Student: The target is glycine cleavage system H protein from Musca: MVVIVKFARALQQSQRIFQAAKHLQNVRQFSVSTLLNAERRYTEKHEWVSVDGPSASVGISKYAQEALGDVVFAQLPEPGTAFKQGDECGALESVKAASEVYCPVSGEVTEKNSKVEDTPGLINTHTYTDGWLFKIKLSNPAELDKLMSEEQYNKYLEESDH

The starting minibinder is 63 residues long: DEEALFIRAMRRYFARQGRLYAKAKSPQKKRSILEEMERGAPRGLRLLAQIRAKARARRRRSQ

Backbone model:
């Protein structure tokens, strides 16, 4: 490791050294799924969070939108609104039911998805892509560690009665 | 059918907002609920208009 670093040129070798360090130090990862999928974190109330730097996108899970049915109206938080983890931050209405959305992390809303407000069915058809609800700037990134990974969430669904 | 289901969902939403308004104790929270409803009402009308336009577009009265 150390010898390789001394051998490497900063430009060309940094990429190779970075990969080697990941393997040796604790790339424990890994997780191939971490490399292939956006790593989403989940709440017990079926919200998901996808982090991109200091910001995160928030939506509801595939399980939640299947249970809710076709969404016909969405009330989303306005940019500039601050929430604490667990605060009610929005509402979804379907043909058969209503569901509140609880903010999965503390922060300030930076963007709401106006496409979802205009076409709520995107929540059903593009759940993890264009169907996000809002973006939030994290005020307490440590809260992410308390959320479930996708594997933990799938186990939670299996243990829950339907 | 689609219109009737949408109207039912909107009535459910605004009825719930009305209950939250009645329960709210602070004038500040009451104003927040009203502001939400003021944003939601025109969106609901726009979505209803889209549902009606889709029904008209499927119409066959073009003959």
């Amino acid at each position: 490791m150390v010898v390789i670093v001394k051998f490497a040129r900063a430009l060309q070798q940094s990429q190779r050294i970075f990969q080697a360090a990941k393997h040796l130090q604790n790339v424990r990862q890994f997780s191939v799924s971490t490399l292939l999928n956006a790593e989403r974190r989940y709440t017990e109330k079926h919200e998901w969070v996808s982090v991109d730097g200091p910001s995160a996108s928030v939506g509801i899970s595939k399980y939640a939108q299947e249970a809710l049915g076709d969404v016909v109206f969405a009330q989303l938080p306005e940019p500039g609104t601050a929430f604490k983890q667990g605060d009610e931050c929005g509402a979804l209405e379907s043909v058969k039911a209503a569901s509140e959305v609880y903010c999965p992390v503390s922060g300030e809303v930076t963007e709401k998805n106006s496409k979802v407000e205009d076409t709520p069915g995107l929540i059903n058809t593009h759940t993890y892509t264009d169907g996000w609800l809002f973006k939030i700037k994290l005020s307490n990134p440590a809260e992410l560690d308390k959320l479930m990974s996708e594997e933990q969430y799938n186990k939670y669904l299996e243990e829950s009665d339907h | 059918d689609e219109e009737a289901l949408f109207i039912r969902a909107m009535r459910r939403y605004f009825a719930r907002q009305g209950r939250l308004y009645a329960k709210a104790k602070s004038p500040q929270k009451k104003r927040s609920i009203l502001e939400e409803m003021e944003r939601g009402a025109p969106r609901g009308l726009r979505l209803l208009a889209q549902i009606r336009a889709k029904a008209r577009a499927r119409r066959r009265r073009s003959q």

Where is the site?

Tutor: It centres on the target's strand residues V72 to Q75, A91 to S94 and A98 to E100, plus K112. Around them lie loop residues L76, E78, E88 and V95 to A97, and helical E117, D118 and P120. Every structure and binding outcome here is computed, with no measurement behind it. The starting binder, our first parent, has no reliable placement on the target.

Student: What does R16M do, in the binder's first helix?

Tutor: Without a settled pose, R16 has no known partners. The mutant comes out behind in the prediction, and its placement is also uncertain. Methionine keeps a long side chain but drops the charge, which may matter near so many target glutamates.

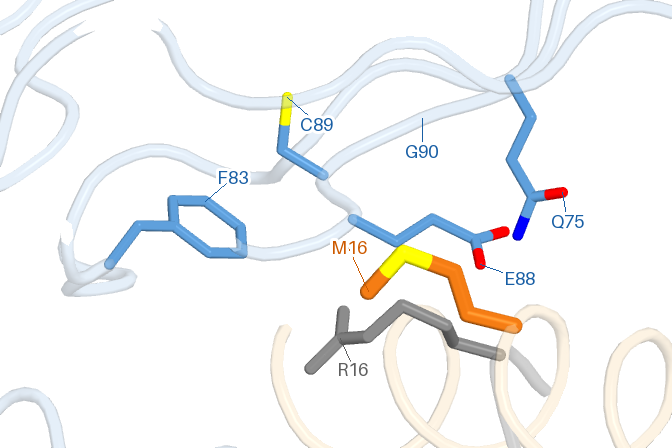
R16M, with the parent overlaid on the mutant's pose, shows the old side chain in gray, the new in orange and target residues including Q75, F83 and E88 in blue. Each close-up shows one of several predicted models, with close polar atoms joined by dashes; only those that persist from model to model count as bonds in the text.

Student: And R16H, at the same position?

Tutor: It ranks lower than the parent, again without a trustworthy pose. Histidine is shorter and mostly neutral, so lost charge could be the common cause, though no contacts confirm it.

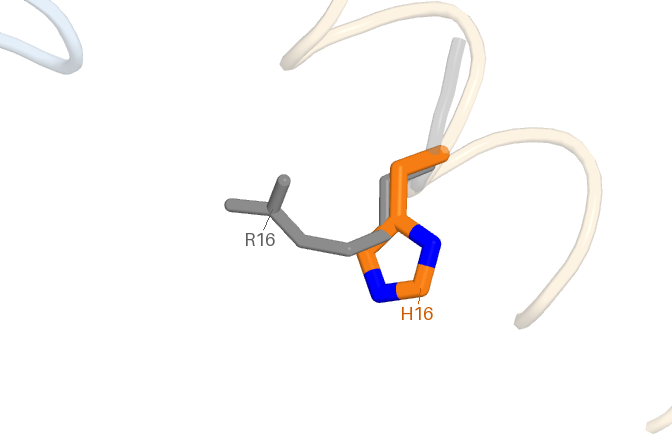
R16H is shown with the parent overlaid and no target residue near enough to draw.

Student: What about E35R, in the second helix, where E35 has no known partners either?

Tutor: That is a predicted gain, and the mutant becomes the parent. The binder now has a defined pose, yet R35 makes no lasting contact with the target. Replacing an acid with a base might suit the acidic site from a distance, but the contacts don't explain the result.

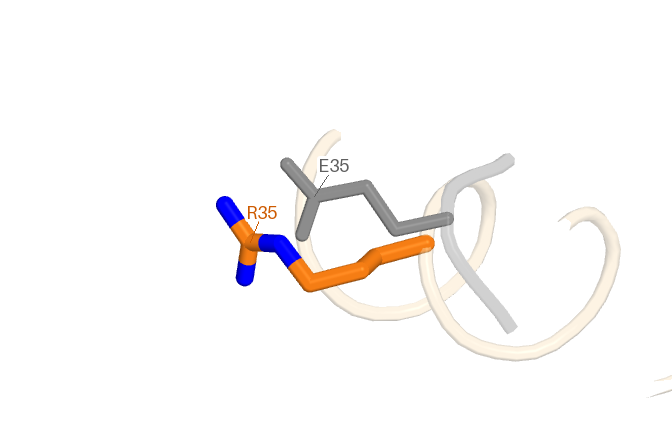
E35R is shown with no target residue close enough to include.

Student: In this parent, F6 on the first helix rests against target V72. How does F6I fare?

Tutor: Predicted binding is greatly reduced, and the pose becomes unreliable. Isoleucine is still hydrophobic, so the broad, flat ring of phenylalanine may be what fits against that valine.

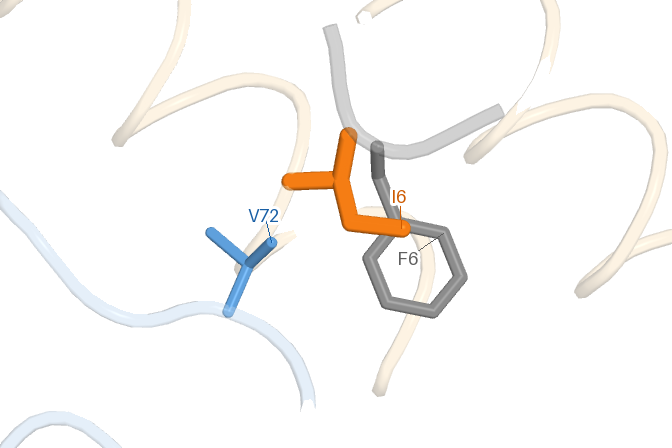
F6I is drawn beside target V72.

Student: Suppose F6M puts a flexible chain at that V72 contact?

Tutor: The mutant falls far behind in the prediction, with no dependable placement. Methionine has reach but lacks a rigid face, which again suggests that shape matters.

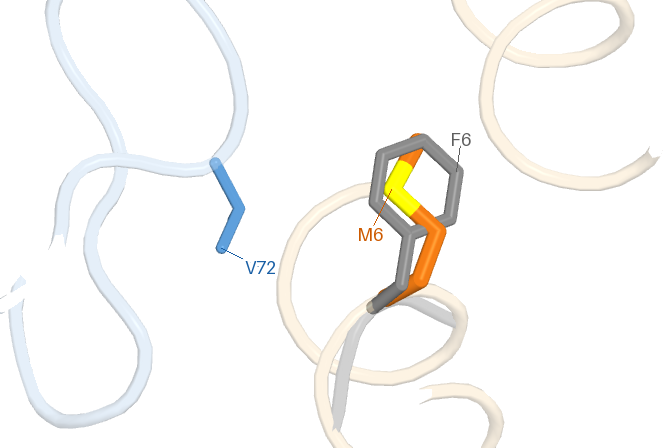
F6M is overlaid on the parent's pose near target V72.

Student: A9, on the first helix, only grazes target V72, E93 and S94. What happens with A9N?

Tutor: It brings a large predicted loss and leaves the pose in doubt. Light contact need not mean spare room. Asparagine may crowd the target, and it is also less favorable in a helix than alanine.

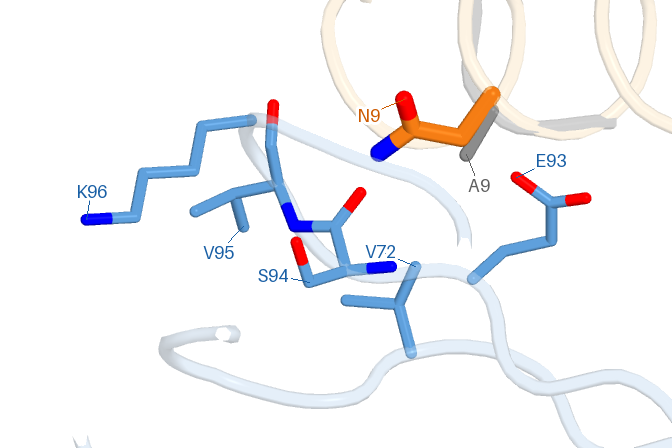
A9N is placed on the parent's pose with target V72 and E93 to K96.

Student: Its neighbor M10 leans on target F73. What does M10F give?

Tutor: It ranks lower, and the binder has no secure placement. Two aromatic rings can pack well together, but this spot may need methionine's ability to bend around F73.

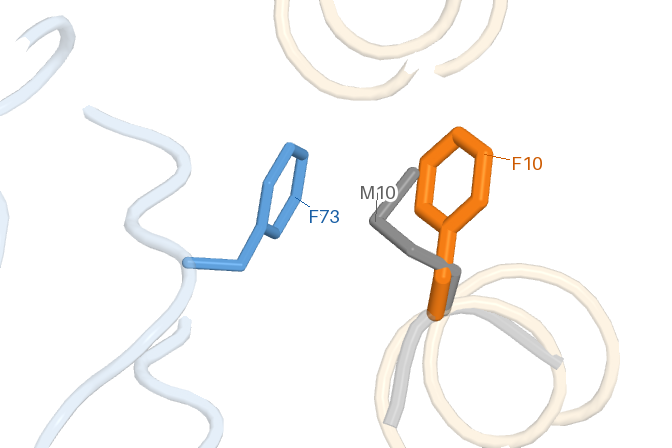
M10F is overlaid on the parent's pose beside target F73.

Student: How about A9R, at the alanine that brushes target V72, E93 and S94?

Tutor: This mutant ranks far lower, without a credible pose. Arginine could in principle pair with E93, and it favors helices. Since both it and asparagine lose heavily, lack of space is the simplest inference.

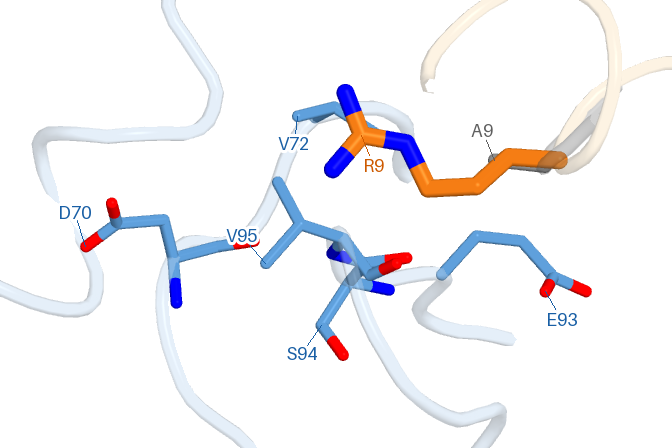
A9R is set on the parent's pose among target D70, V72, E93, S94 and V95.

Student: What does R43 touch, and how does R43Y do?

Tutor: From the second helix, R43 lies against target F73 and E117, forms a salt bridge with E117, and hydrogen-bonds to Q75 and the backbone of A74. With tyrosine, predicted binding drops sharply and the pose is unresolved. Tyrosine offers a packing surface, but presumably cannot replace a charged tip that donates several hydrogen bonds.

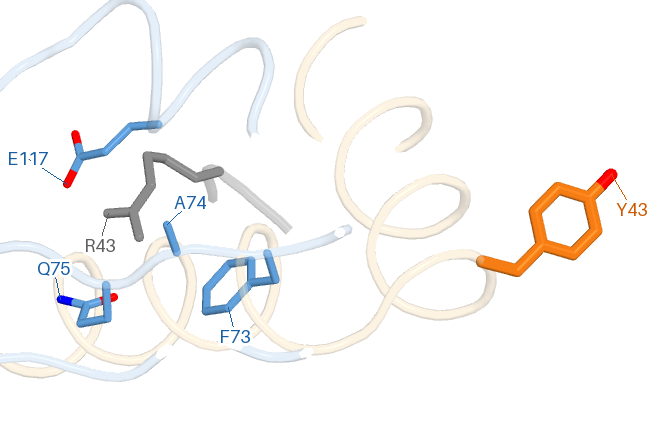
R43Y is laid onto the parent's pose with target F73, A74, Q75 and E117.

Student: R16 now makes salt bridges with target E88 and E100, and packs against E100. What follows from R16E?

Tutor: A large predicted loss follows, along with an uncertain placement. The mutation would put an acid beside two acids, probably turning attraction into repulsion.

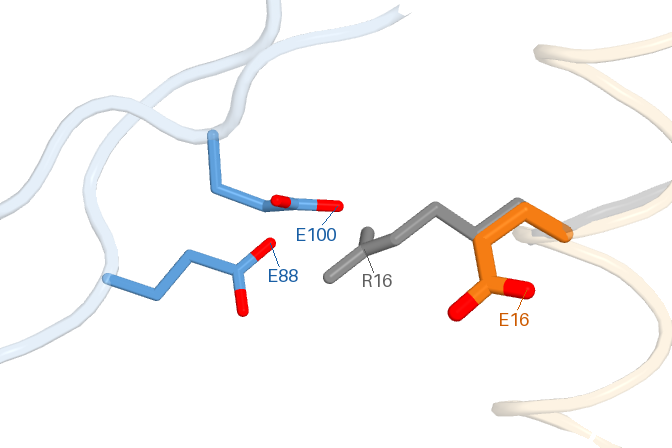
R16E is overlaid on the parent's pose near target E88 and E100.

Student: And F6V, where the ring meets target V72?

Tutor: It comes out behind in the prediction, with no firm pose, though by less than isoleucine or methionine. All three lack the ring, which fits a preference for phenylalanine. The contacts don't say why the smallest costs least.

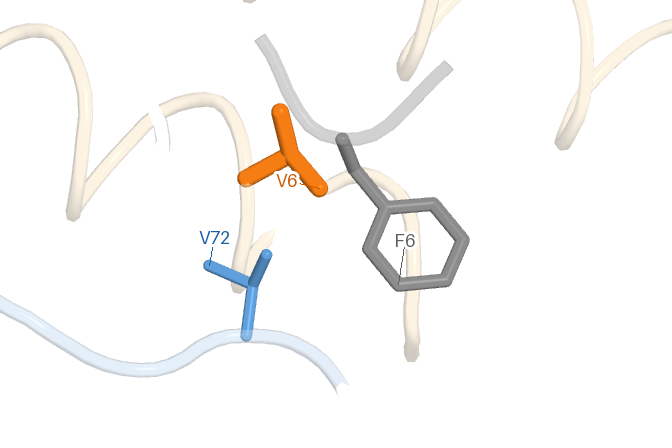
F6V is drawn next to target V72.

Student: G40, in the second helix, makes glancing contact with target F73 and Q75. What is the result of G40F?

Tutor: Predicted binding is much reduced, and no clear pose remains. Glycine probably lets the helix approach the target strand closely, leaving no room for a ring.

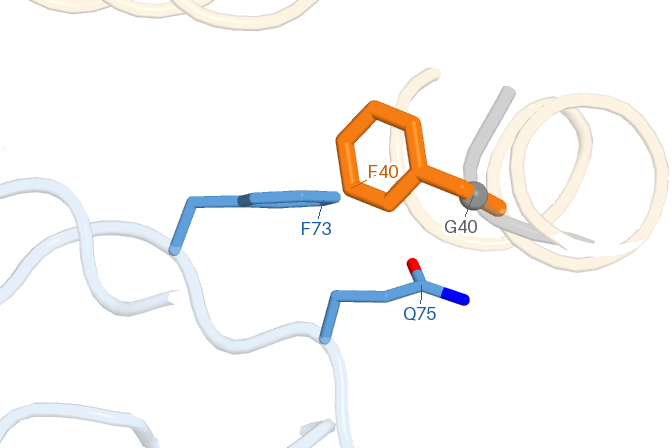
G40F is placed on the parent's pose by target F73 and Q75.

Student: A49, further along that helix, has no consistent target contact. What does A49E do?

Tutor: It ranks higher and is carried forward alongside E35R. E49 has no consistent target contact either. The pose shifts, and binder R43 loses its hydrogen bond to target Q75, so the contacts don't account for the gain. Glutamate might stabilize the helix by pairing with the binder's own basic residues, but that is a guess.

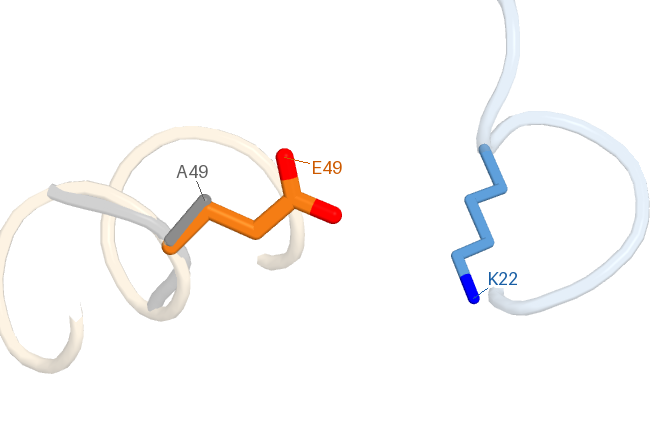
A49E is shown near target K22, with the parent overlaid on the mutant's pose.

Student: L20, on the first helix, also lacks a regular partner on the target. What about L20K?

Tutor: It comes out far ahead in the prediction and becomes the parent. K20 packs against target E88 and E100 and forms salt bridges with both. As the pose shifts, binder R16 gives up its bridge to E88 and its packing on E100, while gaining a bridge to E93 and contact with A98. Binder R43 recovers its hydrogen bond to Q75. The likely benefit is that two basic side chains now share an acidic patch that R16 had covered without K20's help.

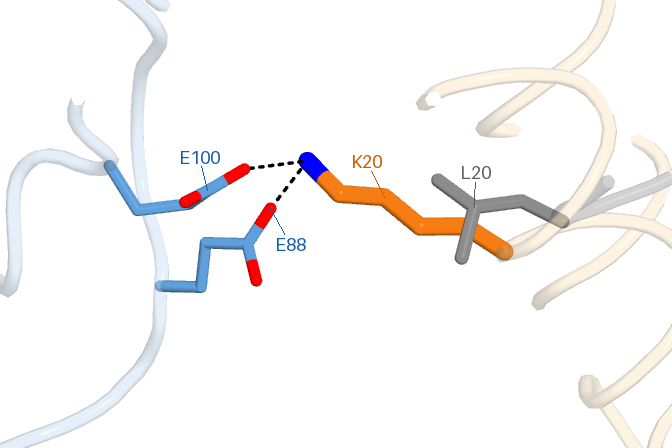
L20K is drawn with target E88 and E100.

Student: R43 is thus engaging target F73, A74, Q75 and E117. How does R43V compare?

Tutor: It ranks far lower, and the placement becomes doubtful. Valine is short and has no side-chain hydrogen bonds to offer. Taken with tyrosine, this suggests the position needs arginine's combination of reach, charge and hydrogen bonding.

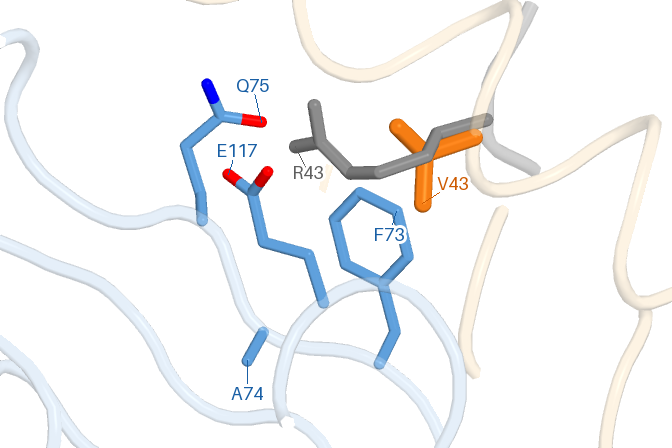
R43V is overlaid on the parent's pose with target F73, A74, Q75 and E117.

Student: R16 currently bridges to target E93 and E100 and touches A98. What happens with R16Q?

Tutor: The predicted loss is large, with no convincing pose. Glutamine can hydrogen-bond but cannot form salt bridges. Methionine, histidine, glutamate and glutamine all rank below their respective parents, which points to positive charge as the likely requirement here.

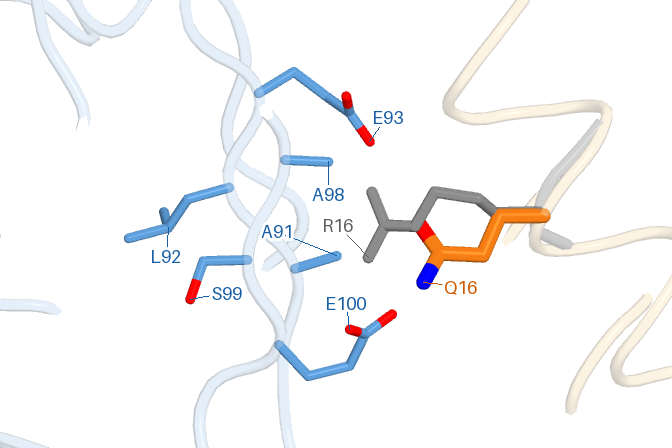
R16Q is laid onto the parent's pose near target E93, A98, E100 and their neighbors.

Student: R11, on the first helix, keeps no stable contact with the target. And R11Q?

Tutor: Predicted binding is essentially unchanged, so the parent stays. Q11 finds no lasting partner either, and a new contact between binder L5 and target V95 brings no evident advantage. This arginine seems dispensable, probably because it has no target acid to pair with.

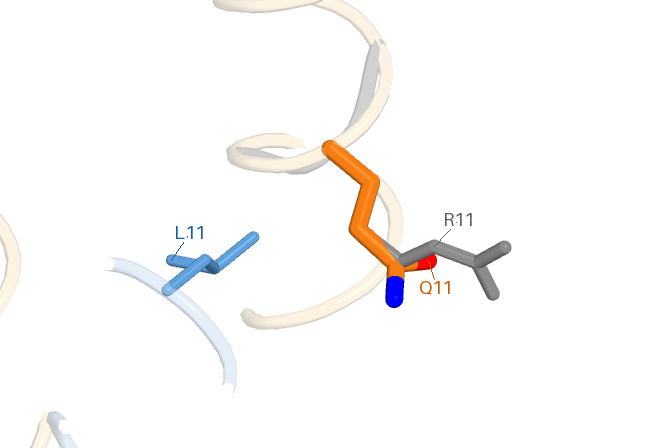
R11Q is shown near target L11, with the parent overlaid on the mutant's pose.

Student: Which design is best overall?

Tutor: E35R+A49E+L20K ranks far higher than the start and has a confidently predicted interface. Its sequence is: DEEALFIRAMRRYFARQGRKYAKAKSPQKKRSILREMERGAPRGLRLLEQIRAKARARRRRSQ

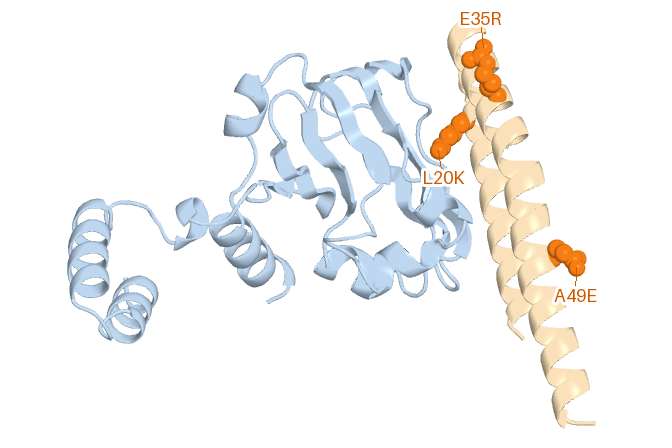
The whole final complex shows the target in pale blue, the binder in pale orange and the side chains changed from the start as orange spheres.

Student: So what does this target want from a binder?

Tutor: The predictions favor long, positively charged side chains aimed at its glutamates. On the binder's first helix, R16 pairs with target E93 and E100, and K20 with E88 and E100. On the second, R43 pairs with target E117 while hydrogen-bonding to Q75 and the A74 backbone. Binder R12 also bridges to target E93, and binder R39 to E78 and E117, although R39 sits near the like charge of target K112. Neither R12 nor R39 is tested by mutation.

They also favor well-fitted hydrophobic packing, with binder F6 on target V72 and flexible binder M10 on target F73. In the model, binder Y13 covers target F73, Q75, A91 and E93, binder E36 meets Q75, and binder L47 rests on P120, though these too are untested.

The predictions argue against enlarging binder A9 or G40, swapping the ring at F6 for an aliphatic chain, putting a ring at M10, or removing the charge at R16 or R43. Away from steady contact, they favor R35 and E49 for unclear reasons and tolerate losing R11. Where a positive charge sits appears to matter more than how many the binder carries.